# Mutating a minibinder against a bacterial C_GCAxxG_C_C family protein

The target is a bacterial C_GCAxxG_C_C family protein.

Target sequence: MEEIVKAAVEKCEGYRLKGYHCSESVIRACSEVLNIKLPEEILRISSGFRGGGGGYGDRCGVTEAGIMLISYLYGRTDPGVDVSGYSYLIRILHERFNKEMGSYYCRVLRPFAYYLSGSAQDCSHVYKKGAEIVTRLLLEADRLIKEMPESERYVKKS

Starting binder sequence: NLEEKLERNEKLSPEEAHELASKISDEVPEEIKREAKEKGKDPVPPLDDPEAMKEFERRVMEKMKKVRELGPSPEEAFKLLRKLHDEYYRRKHQ

Every structure and every effect on binding described here is a computational prediction, not a measurement.

## The binder helices around target Pro111 and Phe112

The first candidate carries S22A and L81I, which would seem to leave predicted affinity higher. Binder Ala22, in helix 2, rests against target Pro111 as serine did. In helix 4, Ile81 keeps leucine's contacts with target Val108 and Phe112 and adds Gly102. Binder His18 gains a hydrogen bond to the target backbone at Val108, while binder Arg68 loses its bond to that backbone at Tyr114. A closer fit to this nonpolar patch may be responsible, though neither mutation is tested alone. This candidate becomes the template, the design that receives the next mutations.

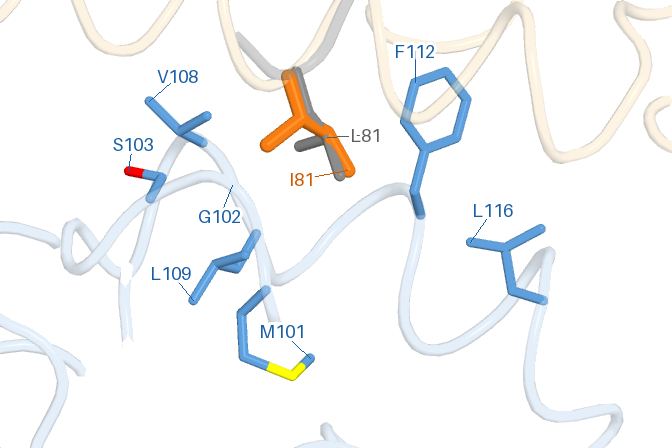
L81I near target Gly102, Val108 and Phe112, with the old side chain in gray, the new one in orange and target residues in blue. Here and below, any dashes link polar atoms that lie close in one sampled model; the discussion ignores those that don't recur across predictions.

If we introduce M53R and F78E, we can expect tighter binding. Binder Met53, in helix 3, had no lasting contact, whereas Arg53 hydrogen-bonds to the backbone of target Arg16 despite their like charges. Binder Glu78 gives up phenylalanine's packing against target Met101 and Gly102 and only grazes Leu116. Elsewhere, binder Ala17 meets target Phe112, binder Phe56 meets target Tyr114, and binder Arg82 bonds to the backbone of target Asn98. These gains appear to outweigh the loss, and both mutations enter the template.

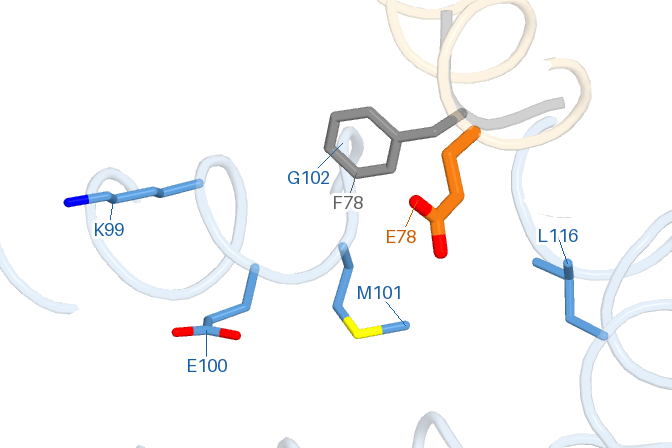
F78E with target Met101, Gly102 and Leu116.

## Helices 3 and 4 and their connecting loop

When H85I is introduced into the template, predicted binding declines sharply. Binder His85, in helix 4, hydrogen-bonds to target Ser103 and lies along the loop through Tyr104 and Tyr105. Isoleucine has neither a flat ring nor a side-chain atom that can make this bond. That is a likely explanation, but the candidate cannot be placed reliably on the target, so its contacts are unknown. His85 stays.

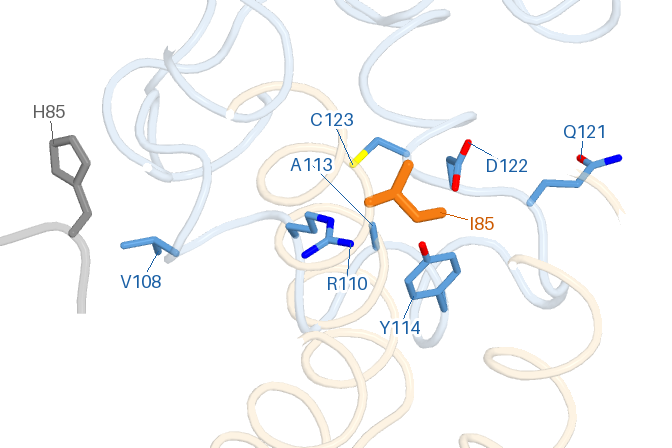
H85I overlaid on the template's pose, with target Val108, Arg110 and Tyr114 among the residues drawn.

As for R53L with E57F, this candidate is predicted to bind far more loosely. In the template's helix 3, Arg53 bonds to the backbone of target Arg16 and Glu57 touches target Ala120. The candidate has no dependable binding arrangement. Nonpolar side chains may suit this polar edge poorly, and leucine cannot supply arginine's hydrogen bond. Neither mutation is kept.

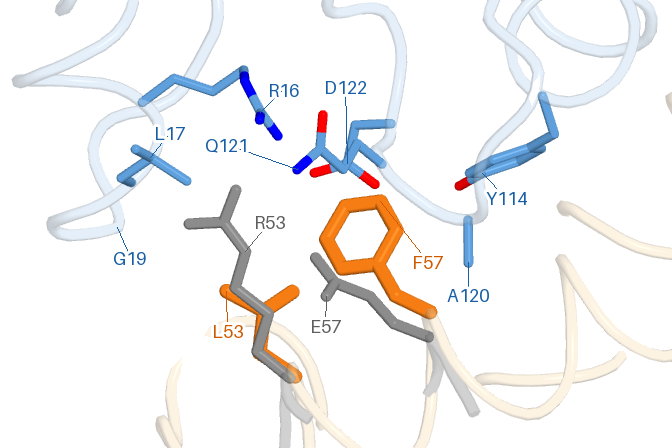
R53L and E57F overlaid on the template's pose, with target Arg16, Ala120 and Asp122.

It would seem that I81L with R82Q leaves modelled affinity lower. Back as leucine, binder position 81 still touches target Val108 and Phe112 but loses Gly102. Binder Arg82 bonded to the target backbone at Asn98 and Lys99 and leaned on Gly102, while Gln82 only brushes Asn98 and Gly102. Glutamine may be too short to replace those bonds, although either mutation could contribute. The template is unchanged.

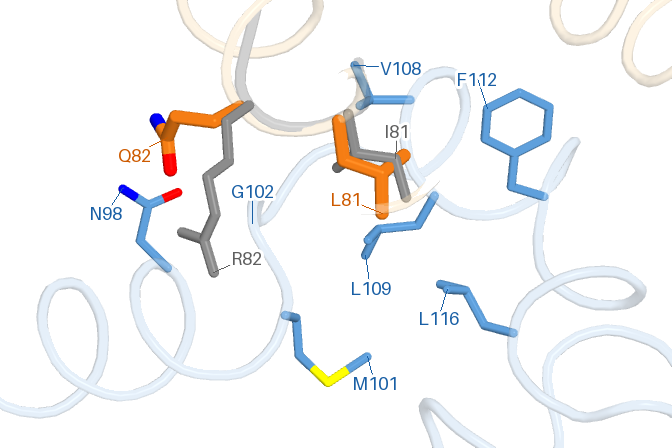
I81L and R82Q with target Asn98, Gly102, Val108 and Phe112.

If we introduce V60M and G71V, the prediction is much looser binding. Binder Val60, in helix 3, sits against target Tyr114, and the backbone of binder Gly71, in the following loop, bonds to target Tyr115. No trustworthy complex emerges for the candidate. Methionine might crowd the tyrosine, or valine might resist a loop shape that flexible glycine allows. Both are dropped.

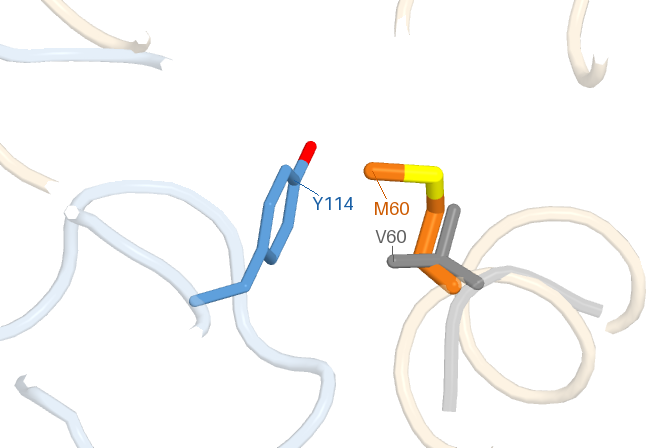
V60M overlaid on the template's pose, beside target Tyr114.

When G71A and Y88W go into the template, computed binding falls steeply, and the binder's placement becomes uncertain. Binder Tyr88, in helix 4, hydrogen-bonds to target Asp58 and Arg107 and rests against Tyr105 and Arg107. Tryptophan is bulkier and lacks the hydroxyl. However, this candidate also replaces binder Gly71, so a disturbed loop beside target Tyr115 is another plausible cause. Neither mutation is retained.

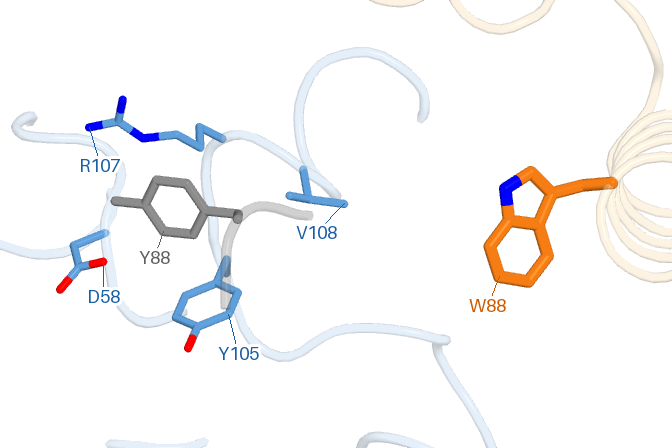
Y88W overlaid on the template's pose, with target Asp58, Tyr105 and Arg107.

## Around target Tyr114 and Tyr115, and out to His21

With M61Q and L80Q, the binder is predicted to hold the target more tightly. Binder Met61, in helix 3, touched only target Ala120. Gln61 keeps that contact, reaches target Ser119 and hydrogen-bonds to the backbone of Tyr114. Binder Gln80 lies against target Phe112 as leucine did. In addition, binder His18 settles against target Val108, and binder Arg68 regains its bond to the target backbone at Tyr114. An amide seems well matched to exposed backbone, though the two mutations cannot be judged separately. Both join the template.

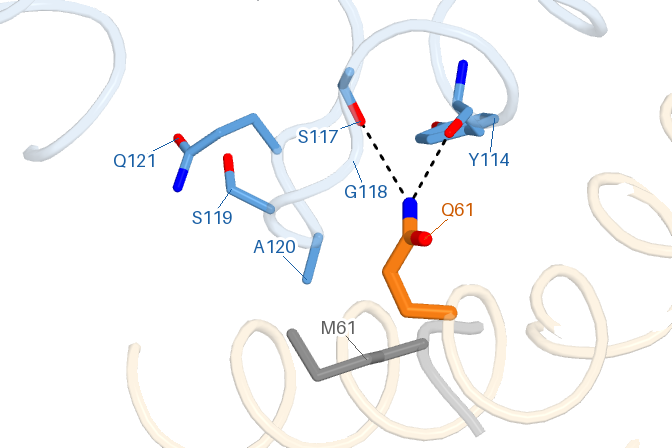
M61Q with target Tyr114, Ser119 and Ala120.

R68L with P72G would seem to leave predicted affinity far lower. Binder Arg68 bonds to the backbone of target Tyr114 and lies against Tyr115. Binder Pro72, in the loop, meets that same Tyr115 through packing and a backbone hydrogen bond. The candidate's own contacts cannot be read with confidence, but leucine cannot make arginine's bond, and glycine probably loosens a loop that proline stiffens. The template stands.

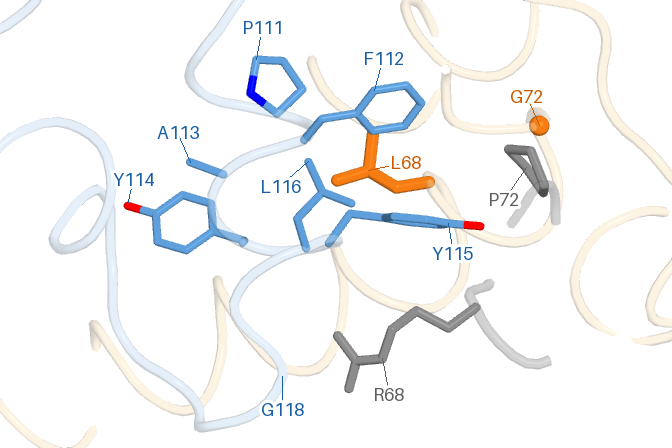
R68L and P72G overlaid on the template's pose, with target Tyr114, Tyr115 and Leu116.

If we introduce L47K and R82I, we see much weaker modelled binding. Binder Leu47, in a loop, touched target His21, whereas Lys47 finds no regular partner. Binder Ile82 still meets target Gly102 but loses arginine's bonds to the Asn98 and Lys99 backbone. Binder Arg53 also loses its bond to target Arg16. Binder Gln61 gains contact with target Gly118, and binder Glu57 no longer sits near the like charge of target Asp122, but these changes apparently do not compensate. Both mutations are set aside.

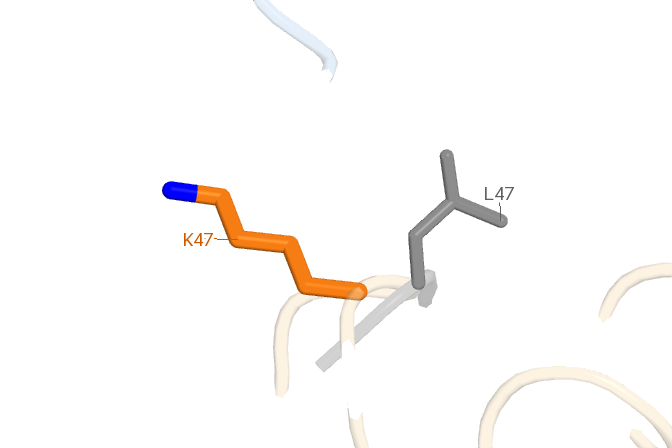
L47K with the template overlaid on the new pose, and no target residue near enough to draw.

When S25L is introduced into the template, predicted binding improves. Binder Ser25, in helix 2, hydrogen-bonded to target Arg110 and touched Tyr114. Leu25 gives up the bond and nestles against target Arg110, Pro111 and Tyr114. Because this mutation comes alone, the gain belongs to it. Covering the proline, the aromatic ring and arginine's carbon chain is probably worth more here than a hydrogen bond that water could also supply. Leu25 is carried forward.

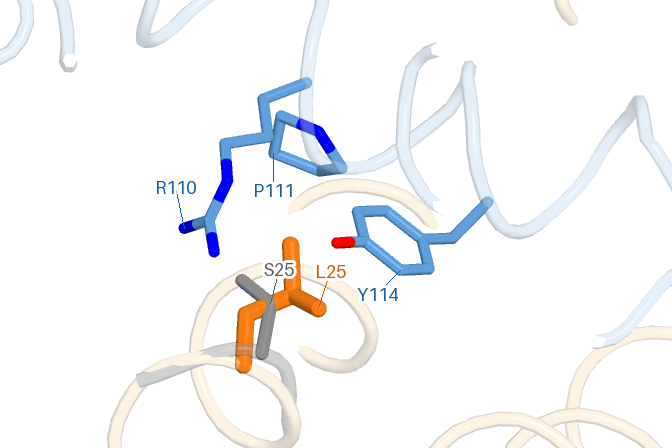
S25L with target Arg110, Pro111 and Tyr114.

## The Phe112 patch and the target's flanking loops

As for I81E with H93Y, the candidate is expected to bind more loosely. In this template binder Ile81 contacts target Gly102 and Phe112, while Glu81 shifts to target Val108 and Leu109. Binder position 93, at the end of helix 4, only skims target Tyr105 with either side chain. A charge among nonpolar neighbors is therefore the likelier cost, though this is not isolated. Neither mutation is kept.

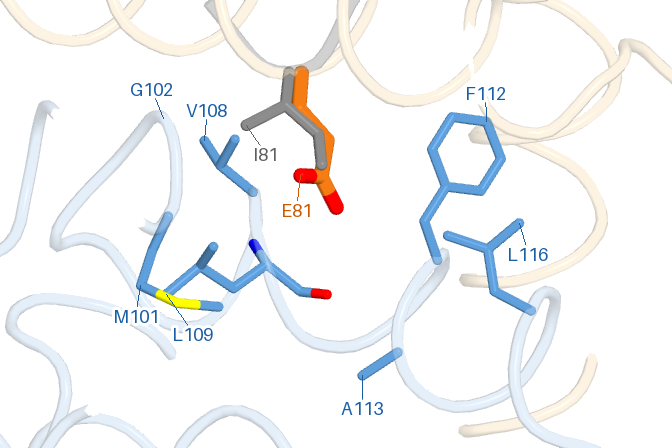
I81E with target Gly102, Val108, Leu109 and Phe112.

It would seem that A17D with E57R leaves computed affinity much lower. Binder Ala17, in helix 2, touches target Phe112. Binder Glu57 now forms a salt bridge with target Arg16, lies against Ala120 and Gln121, and bonds to the backbone of Asp122 despite their shared negative charge. The candidate yields no reliable complex. Aspartate would put a charge against an aromatic ring, and arginine would turn the salt bridge into a repulsion, so either could be responsible. The template keeps both original residues.

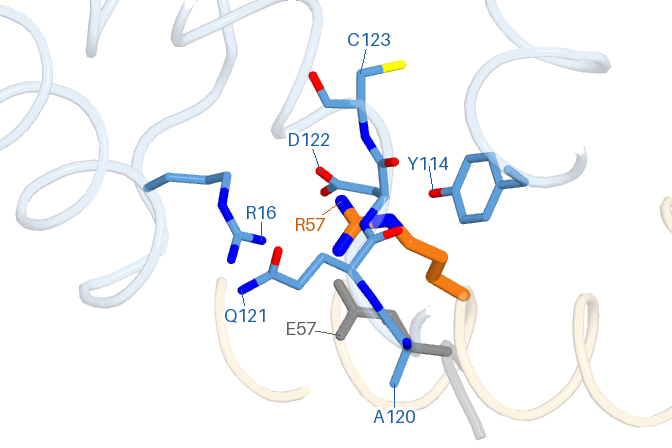
E57R overlaid on the template's pose, with target Arg16, Gln121 and Asp122.

If we introduce L47Q and F56G, predicted binding holds about steady. Binder Gln47 loses the packing and backbone hydrogen bond that Leu47 made with target His21. In helix 3, Gly56 loses phenylalanine's contact with target Tyr114 and scarcely reaches Gln121. Binder Arg53 again loses its bond to target Arg16, and binder Glu57 is again clear of the charge on target Asp122. The contacts do not readily explain why so little changes. The overlap with the L47K and R82I candidate suggests that its decline came from losing Arg82 or adding lysine, more than from leaving target His21. The template stays as it is.

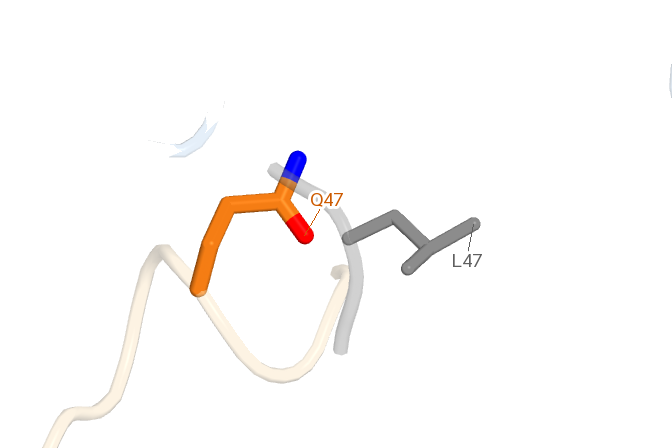
L47Q with the template overlaid on the new pose, and no target residue within drawing distance.

When R68Y and Y88R are introduced, modelled binding drops greatly, leaving no well-defined placement. In the template, binder Arg68 bonds to the backbone of target Tyr114 and Tyr115, while binder Tyr88 bonds to target Asp58 and rests on Tyr105 and Arg107. A rigid tyrosine probably cannot reproduce arginine's bonds, and Arg88 would bring a positive charge close to target Arg107. Neither mutation is adopted.

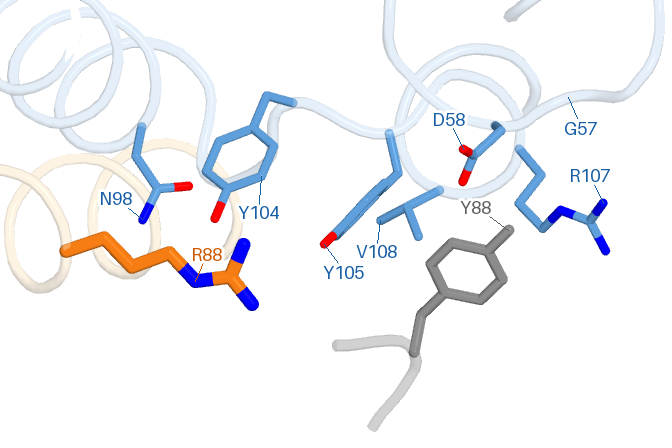
Y88R overlaid on the template's pose, with target Asp58, Tyr105 and Arg107.

## The interface as a whole

The best design overall is the template formed by adding S25L. It carries S22A, S25L, M53R, M61Q, F78E, L80Q and L81I, and its predicted binding is far better than that of the starting binder, with a confidently modelled interface.

Final binder sequence: NLEEKLERNEKLSPEEAHELAAKILDEVPEEIKREAKEKGKDPVPPLDDPEARKEFERRVQEKMKKVRELGPSPEEAEKQIRKLHDEYYRRKHQ

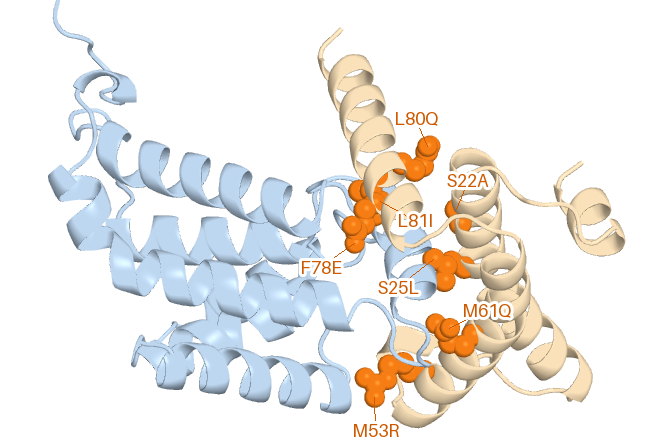
The final complex, with the target in pale blue, the binder in pale orange and side chains that differ from the start as orange spheres.

The predictions favor mostly nonpolar cover over target Val108, Pro111, Phe112 and Tyr114. On the binder, that means alanine at 17 and 22, leucine at 25, valine at 60 and isoleucine at 81. Around this patch they favor polar side chains long enough to reach the target's backbone, namely binder Gln61, Arg68 and Arg82. Binder Arg53 does the same, though its bond seems dispensable. At the edges, they favor an acid at binder position 57 facing target Arg16, and hydrogen-bonding rings at binder His85 and Tyr88 facing target Ser103 and Asp58. Binder Gly71 and Pro72 appear best kept beside target Tyr115, while binder positions 47 and 56 seem more tolerant.

The predictions disfavor acids at binder positions 17 and 81, a positive charge at 57 or 88, and replacements that remove the hydrogen bonds of Arg68, Arg82, His85 or Tyr88. Only positions 25 and 85 are tested alone, so the firmest predicted preferences are leucine over serine at 25 and histidine over isoleucine at 85.